Side-chain replacements in a nanobody designed against a DUF1858 protein

The target was a DUF1858 domain-containing protein from Porphyromonas, possibly a single domain of it. The site was a largely helical surface with adjoining loops, mixing leucines with polar and charged residues.

Target sequence: MTDTTPLLITPETKVGTMLDRYPELIDTLVSLSDRYRNLTNPILRKSVAPRTPLKLAAQMGGVDLALLVNTLRQAVGQPLLDLPK

Starting nanobody: EVQLVESGGGLVKPGGSLRLSCAASGFTVSDALLAWFRQAPGKEREFVSAIFTNGSIYYADSVKGRFTISRDNAKNSLYLQMNSLRAEDTAVYYCAAYTAVRLGGRYPPKFVWGQGTLVTVSS

Predicted starting complex, target first:
Amino acid sequence: MTDTTPLLITPETKVGTMLDRYPELIDTLVSLSDRYRNLTNPILRKSVAPRTPLKLAAQMGGVDLALLVNTLRQAVGQPLLDLPK
Amino acid sequence: EVQLVESGGGLVKPGGSLRLSCAASGFTVSDALLAWFRQAPGKEREFVSAIFTNGSIYYADSVKGRFTISRDNAKNSLYLQMNSLRAEDTAVYYCAAYTAVRLGGRYPPKFVWGQGTLVTVSS
Repeated sequence: MTDTTPLLITPETKVGTMLDRYPELIDTLVSLSDRYRNLTNPILRKSVAPRTPLKLAAQMGGVDLALLVNTLRQAVGQPLLDLPK
Repeated sequence: EVQLVESGGGLVKPGGSLRLSCAASGFTVSDALLAWFRQAPGKEREFVSAIFTNGSIYYADSVKGRFTISRDNAKNSLYLQMNSLRAEDTAVYYCAAYTAVRLGGRYPPKFVWGQGTLVTVSS
């Protein structure tokens, strides 16, 4: 176990922080939008992802924010949030 | 093996209606996030609608008020009722399922897709 502290996934969660804790979620992101393949680039992963909250990532990927956040929460076993429809 | 099979696509005039169906196998639909996406020629795949395991429903702004997503747990199926169709709704429509609940499980952390069904809206 490299980290026992759960990271709460919300619209404000930074993509870099999330992927550092849950690296498998890159597959989830790419399956939602091909635009997220850019996060497999180590330079973008290190420079852009730490500054990018999920609400901005949704806009950048062309993905509904509620779909993005709640898919990621389901993947890590967190209860779904009531986000604006 | 997880499989999704779409049906119900076809040619329809603007203002018309179609109902798409998606038969699921290899998993129980009530245990999955279910979604419809679409891809028009020369464009990126775009989100249409989703229904989560807790029953929450989401629509893309472009289809709100015209499209209705539903699931039938007894038939293990997902549906998309499309009303007031427009030329810009012309696309291949894909059924999708996301079954991962916790990382490290036996389900991959990505959407599984059907082969698609073509909807053509032509005046």

All structures and binding outcomes here were computed and would need testing by experiment. Numbering is sequential along each chain, without an antibody scheme. Each variant was made from and compared with the template, the best design up to that point.

Initially, the binder's Leu33 in CDR1, framework Phe47 and Phe52 in CDR2 gathered around target Leu67. In CDR3, Tyr98 lay against target Thr28, Thr71 and Ala75, and Phe111 against target Ser31, Leu32 and Thr71.

Replacement of CDR3 Leu103 with Met ranked far worse. Leucine had nestled among target Tyr22, Glu24, Leu25, Ala75 and Val76, with a backbone hydrogen bond to Ala75. The variant could not be placed reliably, suggesting that this partly hydrophobic patch suited branched leucine better than flexible methionine.

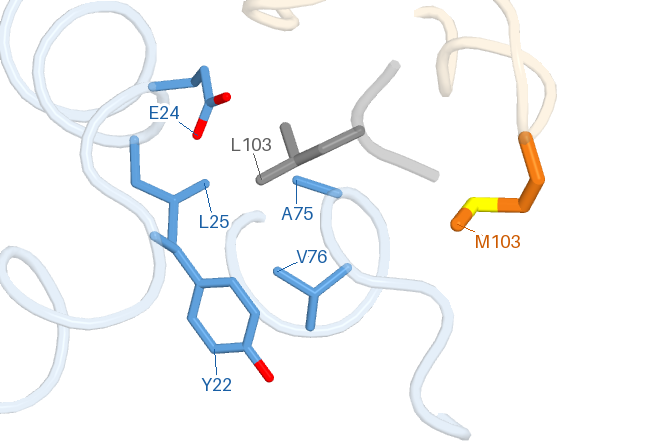
Leu103 to Met is overlaid on the earlier pose, with the old side chain gray, the new one orange, and target Tyr22, Glu24, Leu25, Ala75 and Val76 blue. In every panel, a dashed line is a polar contact in that particular model; the description keeps to bonds found in a majority of the models.

Asn54 to Asp, Tyr58 to Phe and Tyr59 to His in CDR2, with Ala100 to Val in CDR3, ranked far worse. Tyr58 had rested on target Ala66 and Lys85, and the Ala100 backbone had bonded to target Gln74. No dependable complex emerged, and no replacement could be singled out.

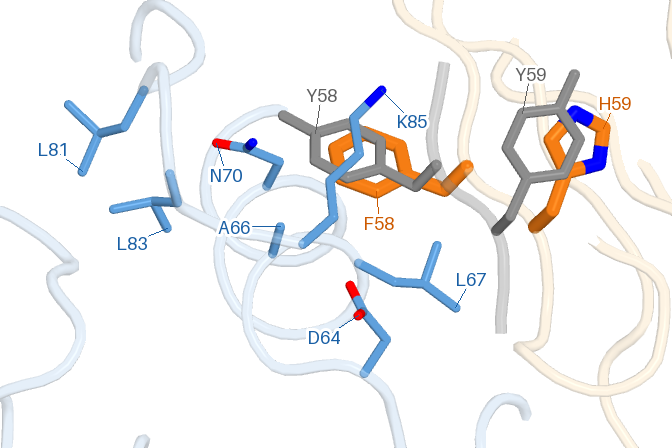
Tyr58 to Phe and Tyr59 to His appear with target Asp64, Ala66, Leu67 and Lys85.

A variant combining Phe52 to Leu, Ile57 to Trp, Tyr58 to Leu and Arg102 to Val ranked far worse. Its placement was uncertain. Removing both CDR2 rings may have thinned the packing over target Ala66, Leu67, Asn70 and Leu80.

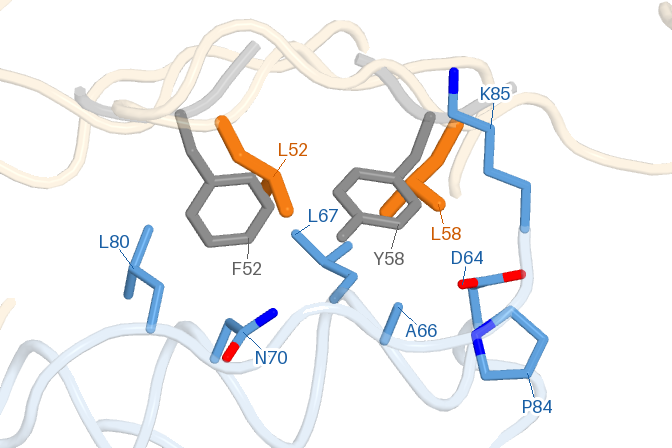
Tyr58 to Leu and Phe52 to Leu appear with target Ala66, Leu67, Asn70 and Leu80.

Pro109 to Asn in CDR3 ranked worse. The proline backbone had hydrogen-bonded to target Thr28, whereas asparagine only grazed target Gln74 and Ala75. Binder Tyr98, Ala100 and Val101 also lost backbone bonds, so proline's rigidity may have supported this loop conformation.

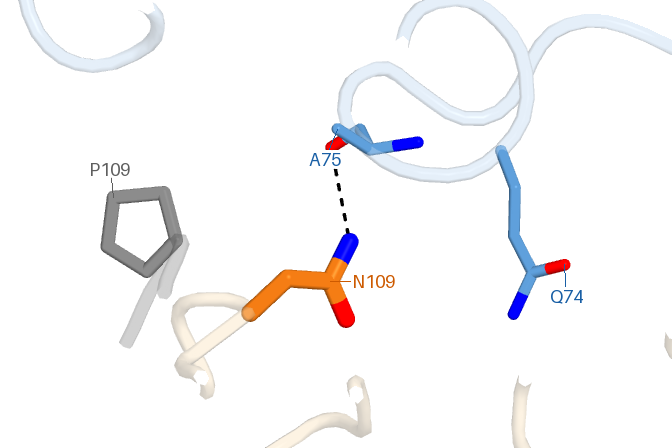
Pro109 to Asn is overlaid on the new pose beside target Gln74 and Ala75.

Tyr107 to Arg in CDR3 ranked better and entered the template. Neither residue touched the target consistently, so direct contacts did not explain the gain. Elsewhere, binder Leu33 reached target Gln74, Phe52 reached target Ala66, and Tyr58 bonded to the target Leu83 backbone, while binder Tyr98 and Ala100 lost hydrogen bonds.

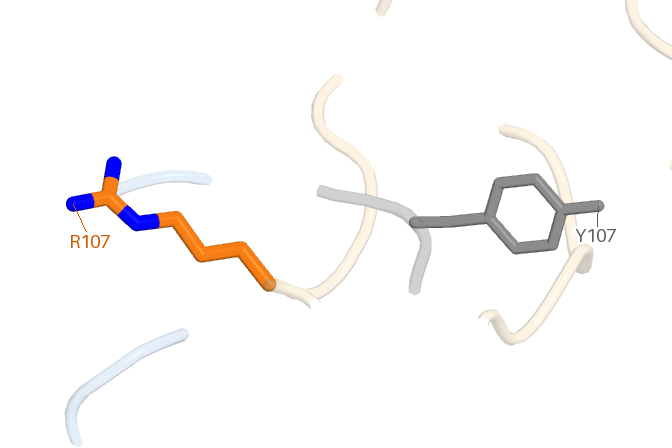
Tyr107 to Arg is overlaid on the new pose, with no target residue close enough to draw.

Together, Phe52 to Tyr, Ile57 to Asn, Arg102 to Ser and Pro109 to Gly ranked far worse. Only Phe52 had made substantial contact, with target Ala66, Leu67, Asn70 and Leu80. A hydroxyl near those leucines or a looser CDR3 might have hurt, but no trustworthy structure was available to check.

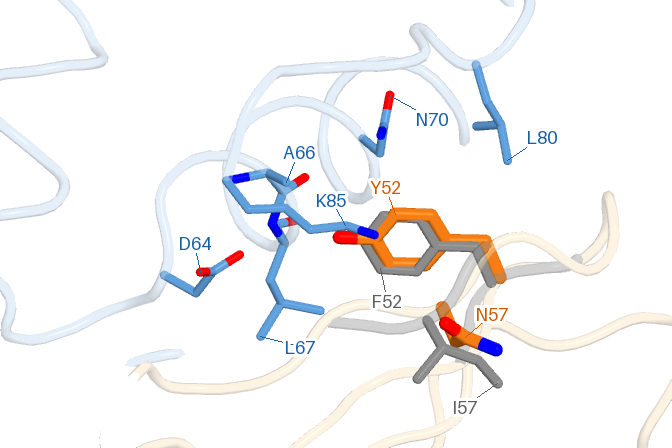
Phe52 to Tyr and Ile57 to Asn appear with target Ala66, Leu67, Asn70, Leu80 and Lys85.

With Leu33 to Gln, Phe52 to Tyr, Ile57 to Tyr and Lys110 to Gln, the nanobody ranked far worse. Leu33 had lain against target Asn70, Thr71 and Gln74, and Lys110 against target Asp27 and Ser31. The new binding mode was unresolved, though added polarity at binder positions 33 and 52 could have made their burial costly.

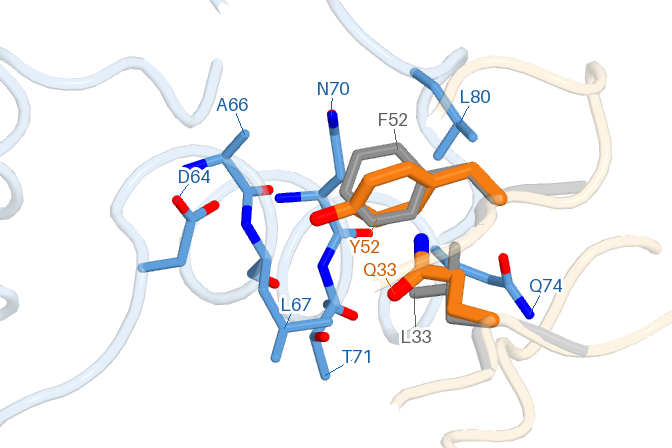
Phe52 to Tyr and Leu33 to Gln are overlaid on the earlier pose near target Leu67, Asn70, Thr71 and Gln74.

Phe52 to Trp, Tyr98 to Thr, Lys110 to Thr and Phe111 to Gln jointly ranked far worse. No reliable pose resulted. Tryptophan may have crowded the CDR2 contact, while polar glutamine may have poorly replaced a ring that had covered target Ser31, Leu32, Leu67 and Thr71.

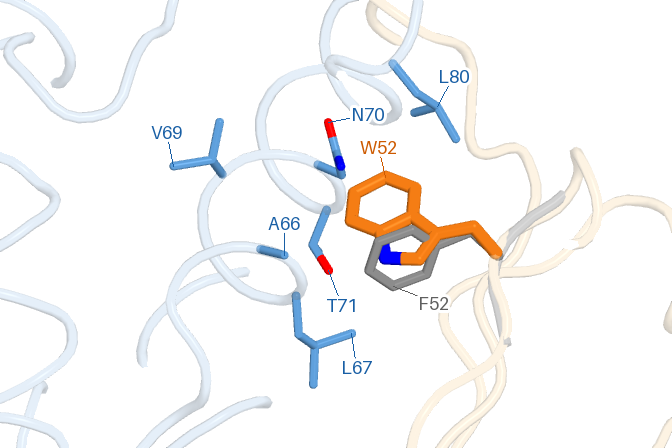
Phe52 to Trp is overlaid on the earlier pose near target Ala66, Leu67, Asn70 and Leu80.

The CDR3 replacements Tyr98 to Leu, Thr99 to Arg, Val101 to Gly and Lys110 to Thr ranked better, and all were carried forward. The pose shifted. Leu98 kept only target Thr71 among tyrosine's packing partners, but its backbone and that of Gly101 now bonded to target Gln74. Arg99 remained peripheral, Thr110 retained contact with target Asp27, and framework Phe37 moved from target Leu67 to Ser31 and Leu32. Smaller residues at 98 and 101 may have let the loop resettle, although neither was tested alone.

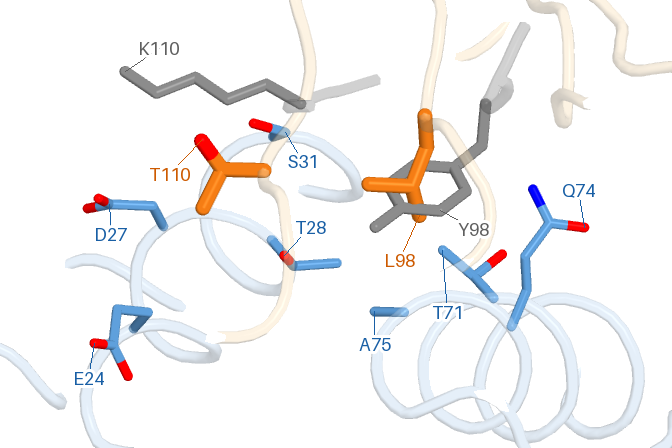
Tyr98 to Leu and Lys110 to Thr appear with target Asp27, Thr28, Thr71 and Gln74.

Phe52 to Tyr, Leu103 to Arg, Arg107 to Gly and Phe111 to Leu gave a variant that ranked far worse. In the shifted template, Arg107 formed a salt bridge with target Glu24, which glycine could not supply. The aromatic contacts of binder Phe52 and Phe111 were also at stake, and without a credible pose the causes were inseparable.

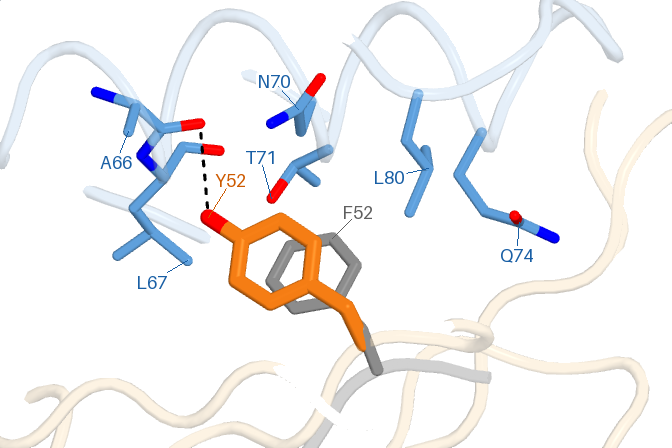
Phe52 to Tyr appears with target Leu67, Asn70, Thr71 and Leu80.

On its own, Arg99 to Ser ranked worse. Both residues merely brushed target Gln74, but binder Phe111 lost its packing against target Thr28 and Leu32, while Pro109 gained target Ala75. Arginine may therefore have helped indirectly, by positioning CDR3.

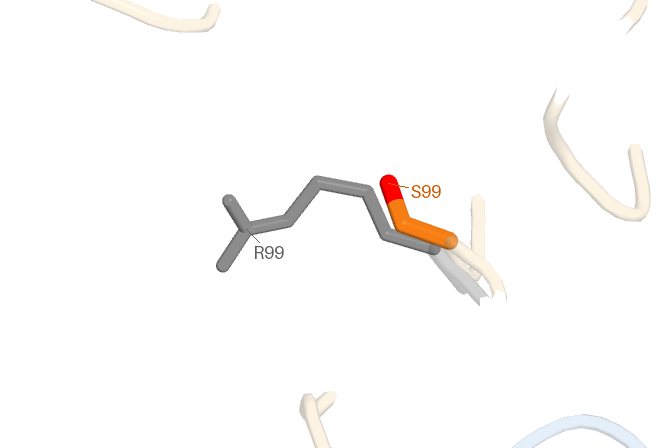
Arg99 to Ser appears with no target residue close enough to draw.

Pro109 to Arg ranked better and was kept. Proline by now only skimmed target Thr28 and Ala75, whereas arginine formed a main-chain hydrogen bond with the Ala75 backbone. Binder Leu33 and Leu98 gained packing against target Gln74, and Leu103 against target Gln78, although framework Arg45 lost hydrogen bonds. Unlike proline, arginine has a backbone NH, but so does asparagine, which had fared worse earlier. The benefit thus probably depended on the side chain or the remodelled loop.

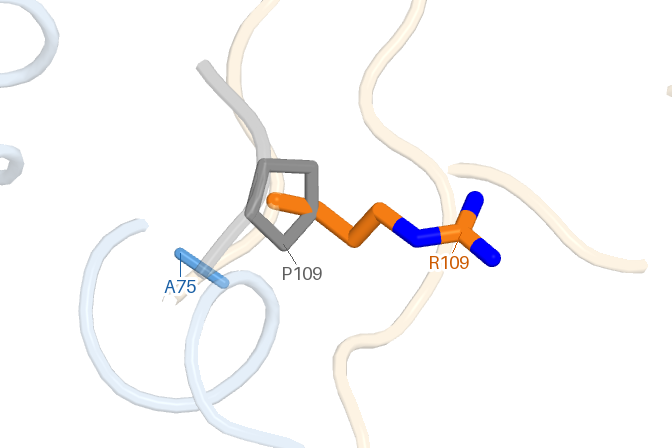
Pro109 to Arg appears beside target Ala75.

Leu103 to Met, made on this template, ranked about the same. Leucine had touched target Gly77 and Gln78, and methionine kept the latter. Binder Pro108 now occupied the patch that Leu103 had originally filled, which plausibly explained why a once damaging replacement was tolerated.

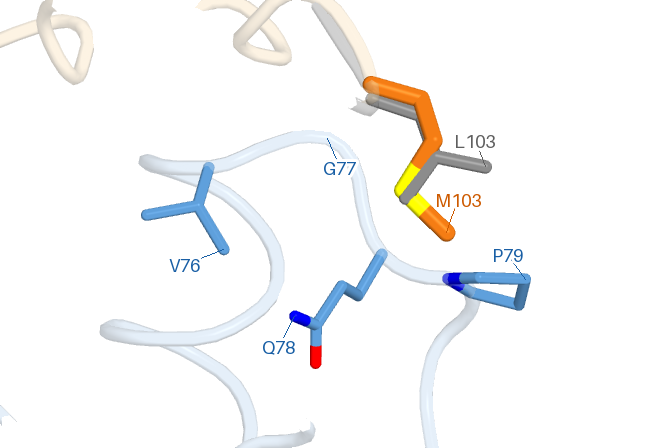
Leu103 to Met appears with target Val76, Gly77, Gln78 and Pro79.

The combination of Asn54 to Asp, Ile57 to Thr, Gly101 to Val and Arg102 to Tyr ranked far worse. The backbone bond from binder position 101 to target Gln74 disappeared, and neither Val101 nor Tyr102 held a steady contact. The nanobody shifted, separating Leu33 from target Gln74 and Tyr58 from target Leu67. Branched valine may have resisted a backbone conformation open to glycine.

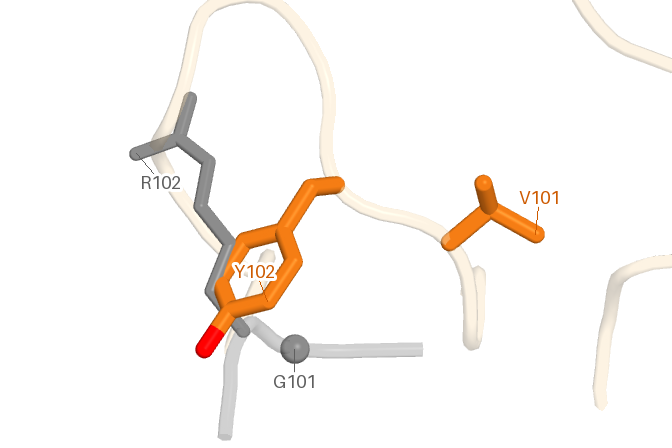
Arg102 to Tyr and Gly101 to Val are overlaid on the new pose, with no target residue close enough to draw.

Ile57 to Thr alone left the ranking essentially unchanged and was not kept. Isoleucine had made no lasting contact, and threonine's new backbone bond to target Lys85, at the chain's end, brought no evident benefit.

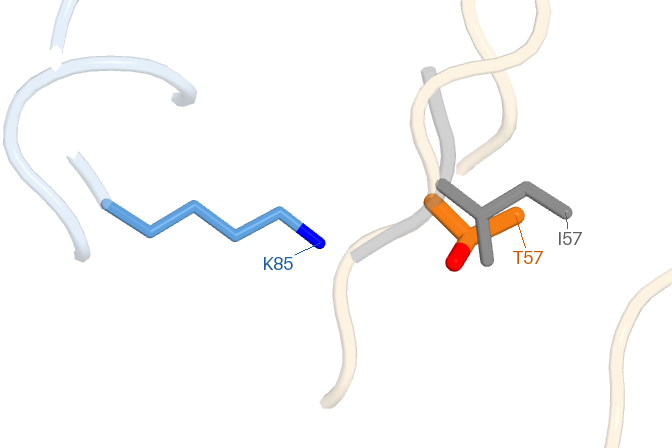
Ile57 to Thr appears beside target Lys85.

The Tyr58 to Val variant ranked worse. Valine still met target Asp64 and Leu67 but missed Ala66, suggesting that the ring's reach mattered. Binder Phe52 also lost target Thr71, and framework Trp113 lost target Ser31.

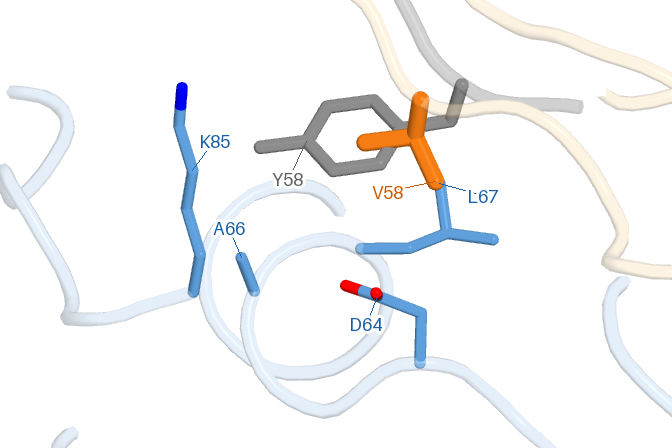
Tyr58 to Val appears with target Asp64, Ala66, Leu67 and Lys85.

Asn54 to Asp ranked about level with the template, which was retained. Both similarly sized residues rested against target Leu80. With this replacement and Ile57 to Thr each neutral alone, their earlier combined variant probably suffered from Gly101 to Val, Arg102 to Tyr or an interaction among the replacements.

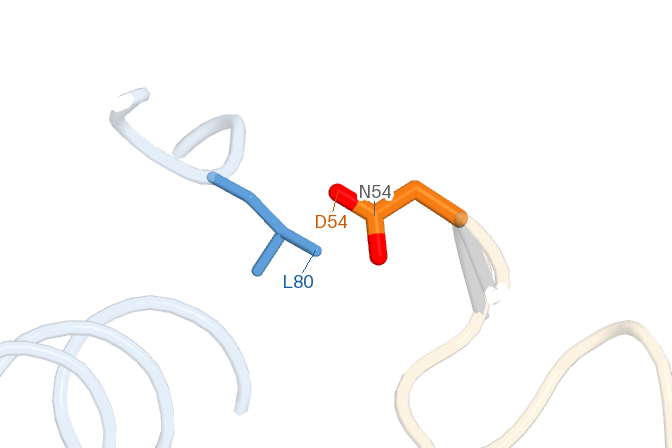
Asn54 to Asp appears beside target Leu80.

Leu98 to Tyr, Arg99 to Val, Gly101 to Val and Arg109 to Pro together ranked far worse. They altered the residues whose backbones had bonded to target Gln74 and Ala75, and no convincing complex was predicted. Binder Tyr98, Val101 and Pro109 had all been accommodated at the start, so their effects apparently depended on the surrounding loop.

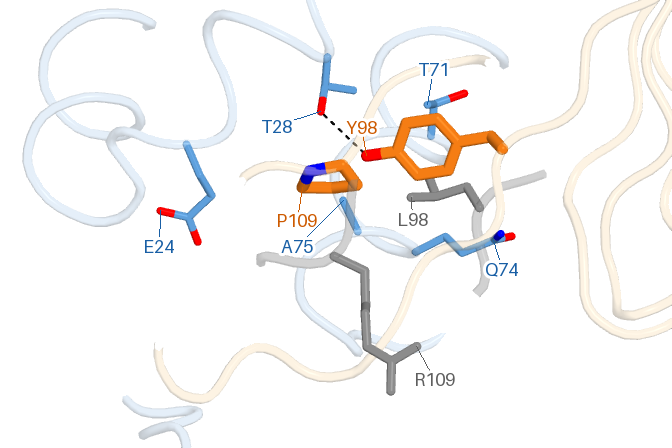
Leu98 to Tyr and Arg109 to Pro appear with target Glu24, Thr28, Thr71, Gln74 and Ala75.

The best design overall carried Tyr98 to Leu, Thr99 to Arg, Val101 to Gly, Tyr107 to Arg, Pro109 to Arg and Lys110 to Thr, all in CDR3. It ranked far better than the starting nanobody, and its interface was predicted with confidence.

Final nanobody: EVQLVESGGGLVKPGGSLRLSCAASGFTVSDALLAWFRQAPGKEREFVSAIFTNGSIYYADSVKGRFTISRDNAKNSLYLQMNSLRAEDTAVYYCAALRAGRLGGRRPRTFVWGQGTLVTVSS

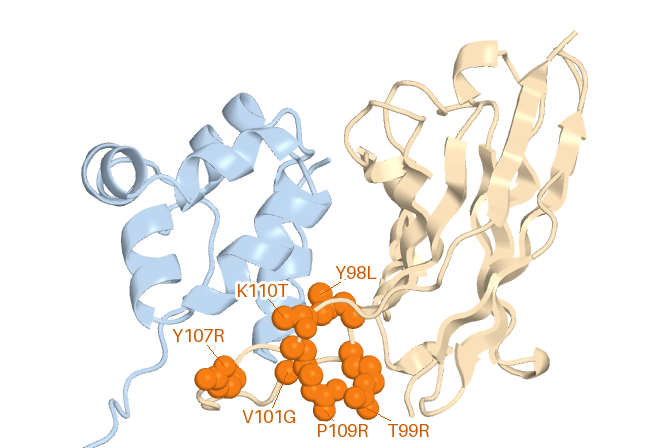
The final complex is shown with the target pale blue, the binder pale orange and the replaced side chains as orange spheres.

The predictions favored a binder that covered target Leu67, Thr71 and their neighbors with hydrophobic and aromatic side chains: Leu33, Phe47, Phe52, Tyr58, Leu98 and Phe111, with framework Phe37 and Trp113 against target Ser31. They also favored a CDR3 that offered backbone hydrogen bonds to target Gln74 and Ala75 through Leu98, Gly101 and Arg109, set nonpolar Pro108 against target Tyr22, Leu25 and Val76, and paired positive Arg107 with target Glu24. Single replacements supported arginine at binder positions 99, 107 and 109 and tyrosine over valine at 58, while 54, 57 and 103 tolerated modest changes in the final pose. The predictions argued against shrinking binder Tyr58 or Arg99, or disturbing Leu103 while it filled the target's Tyr22 patch. Replacing binder Phe52 or Phe111 and enlarging Gly101 were also disfavored, though only in combination with other replacements.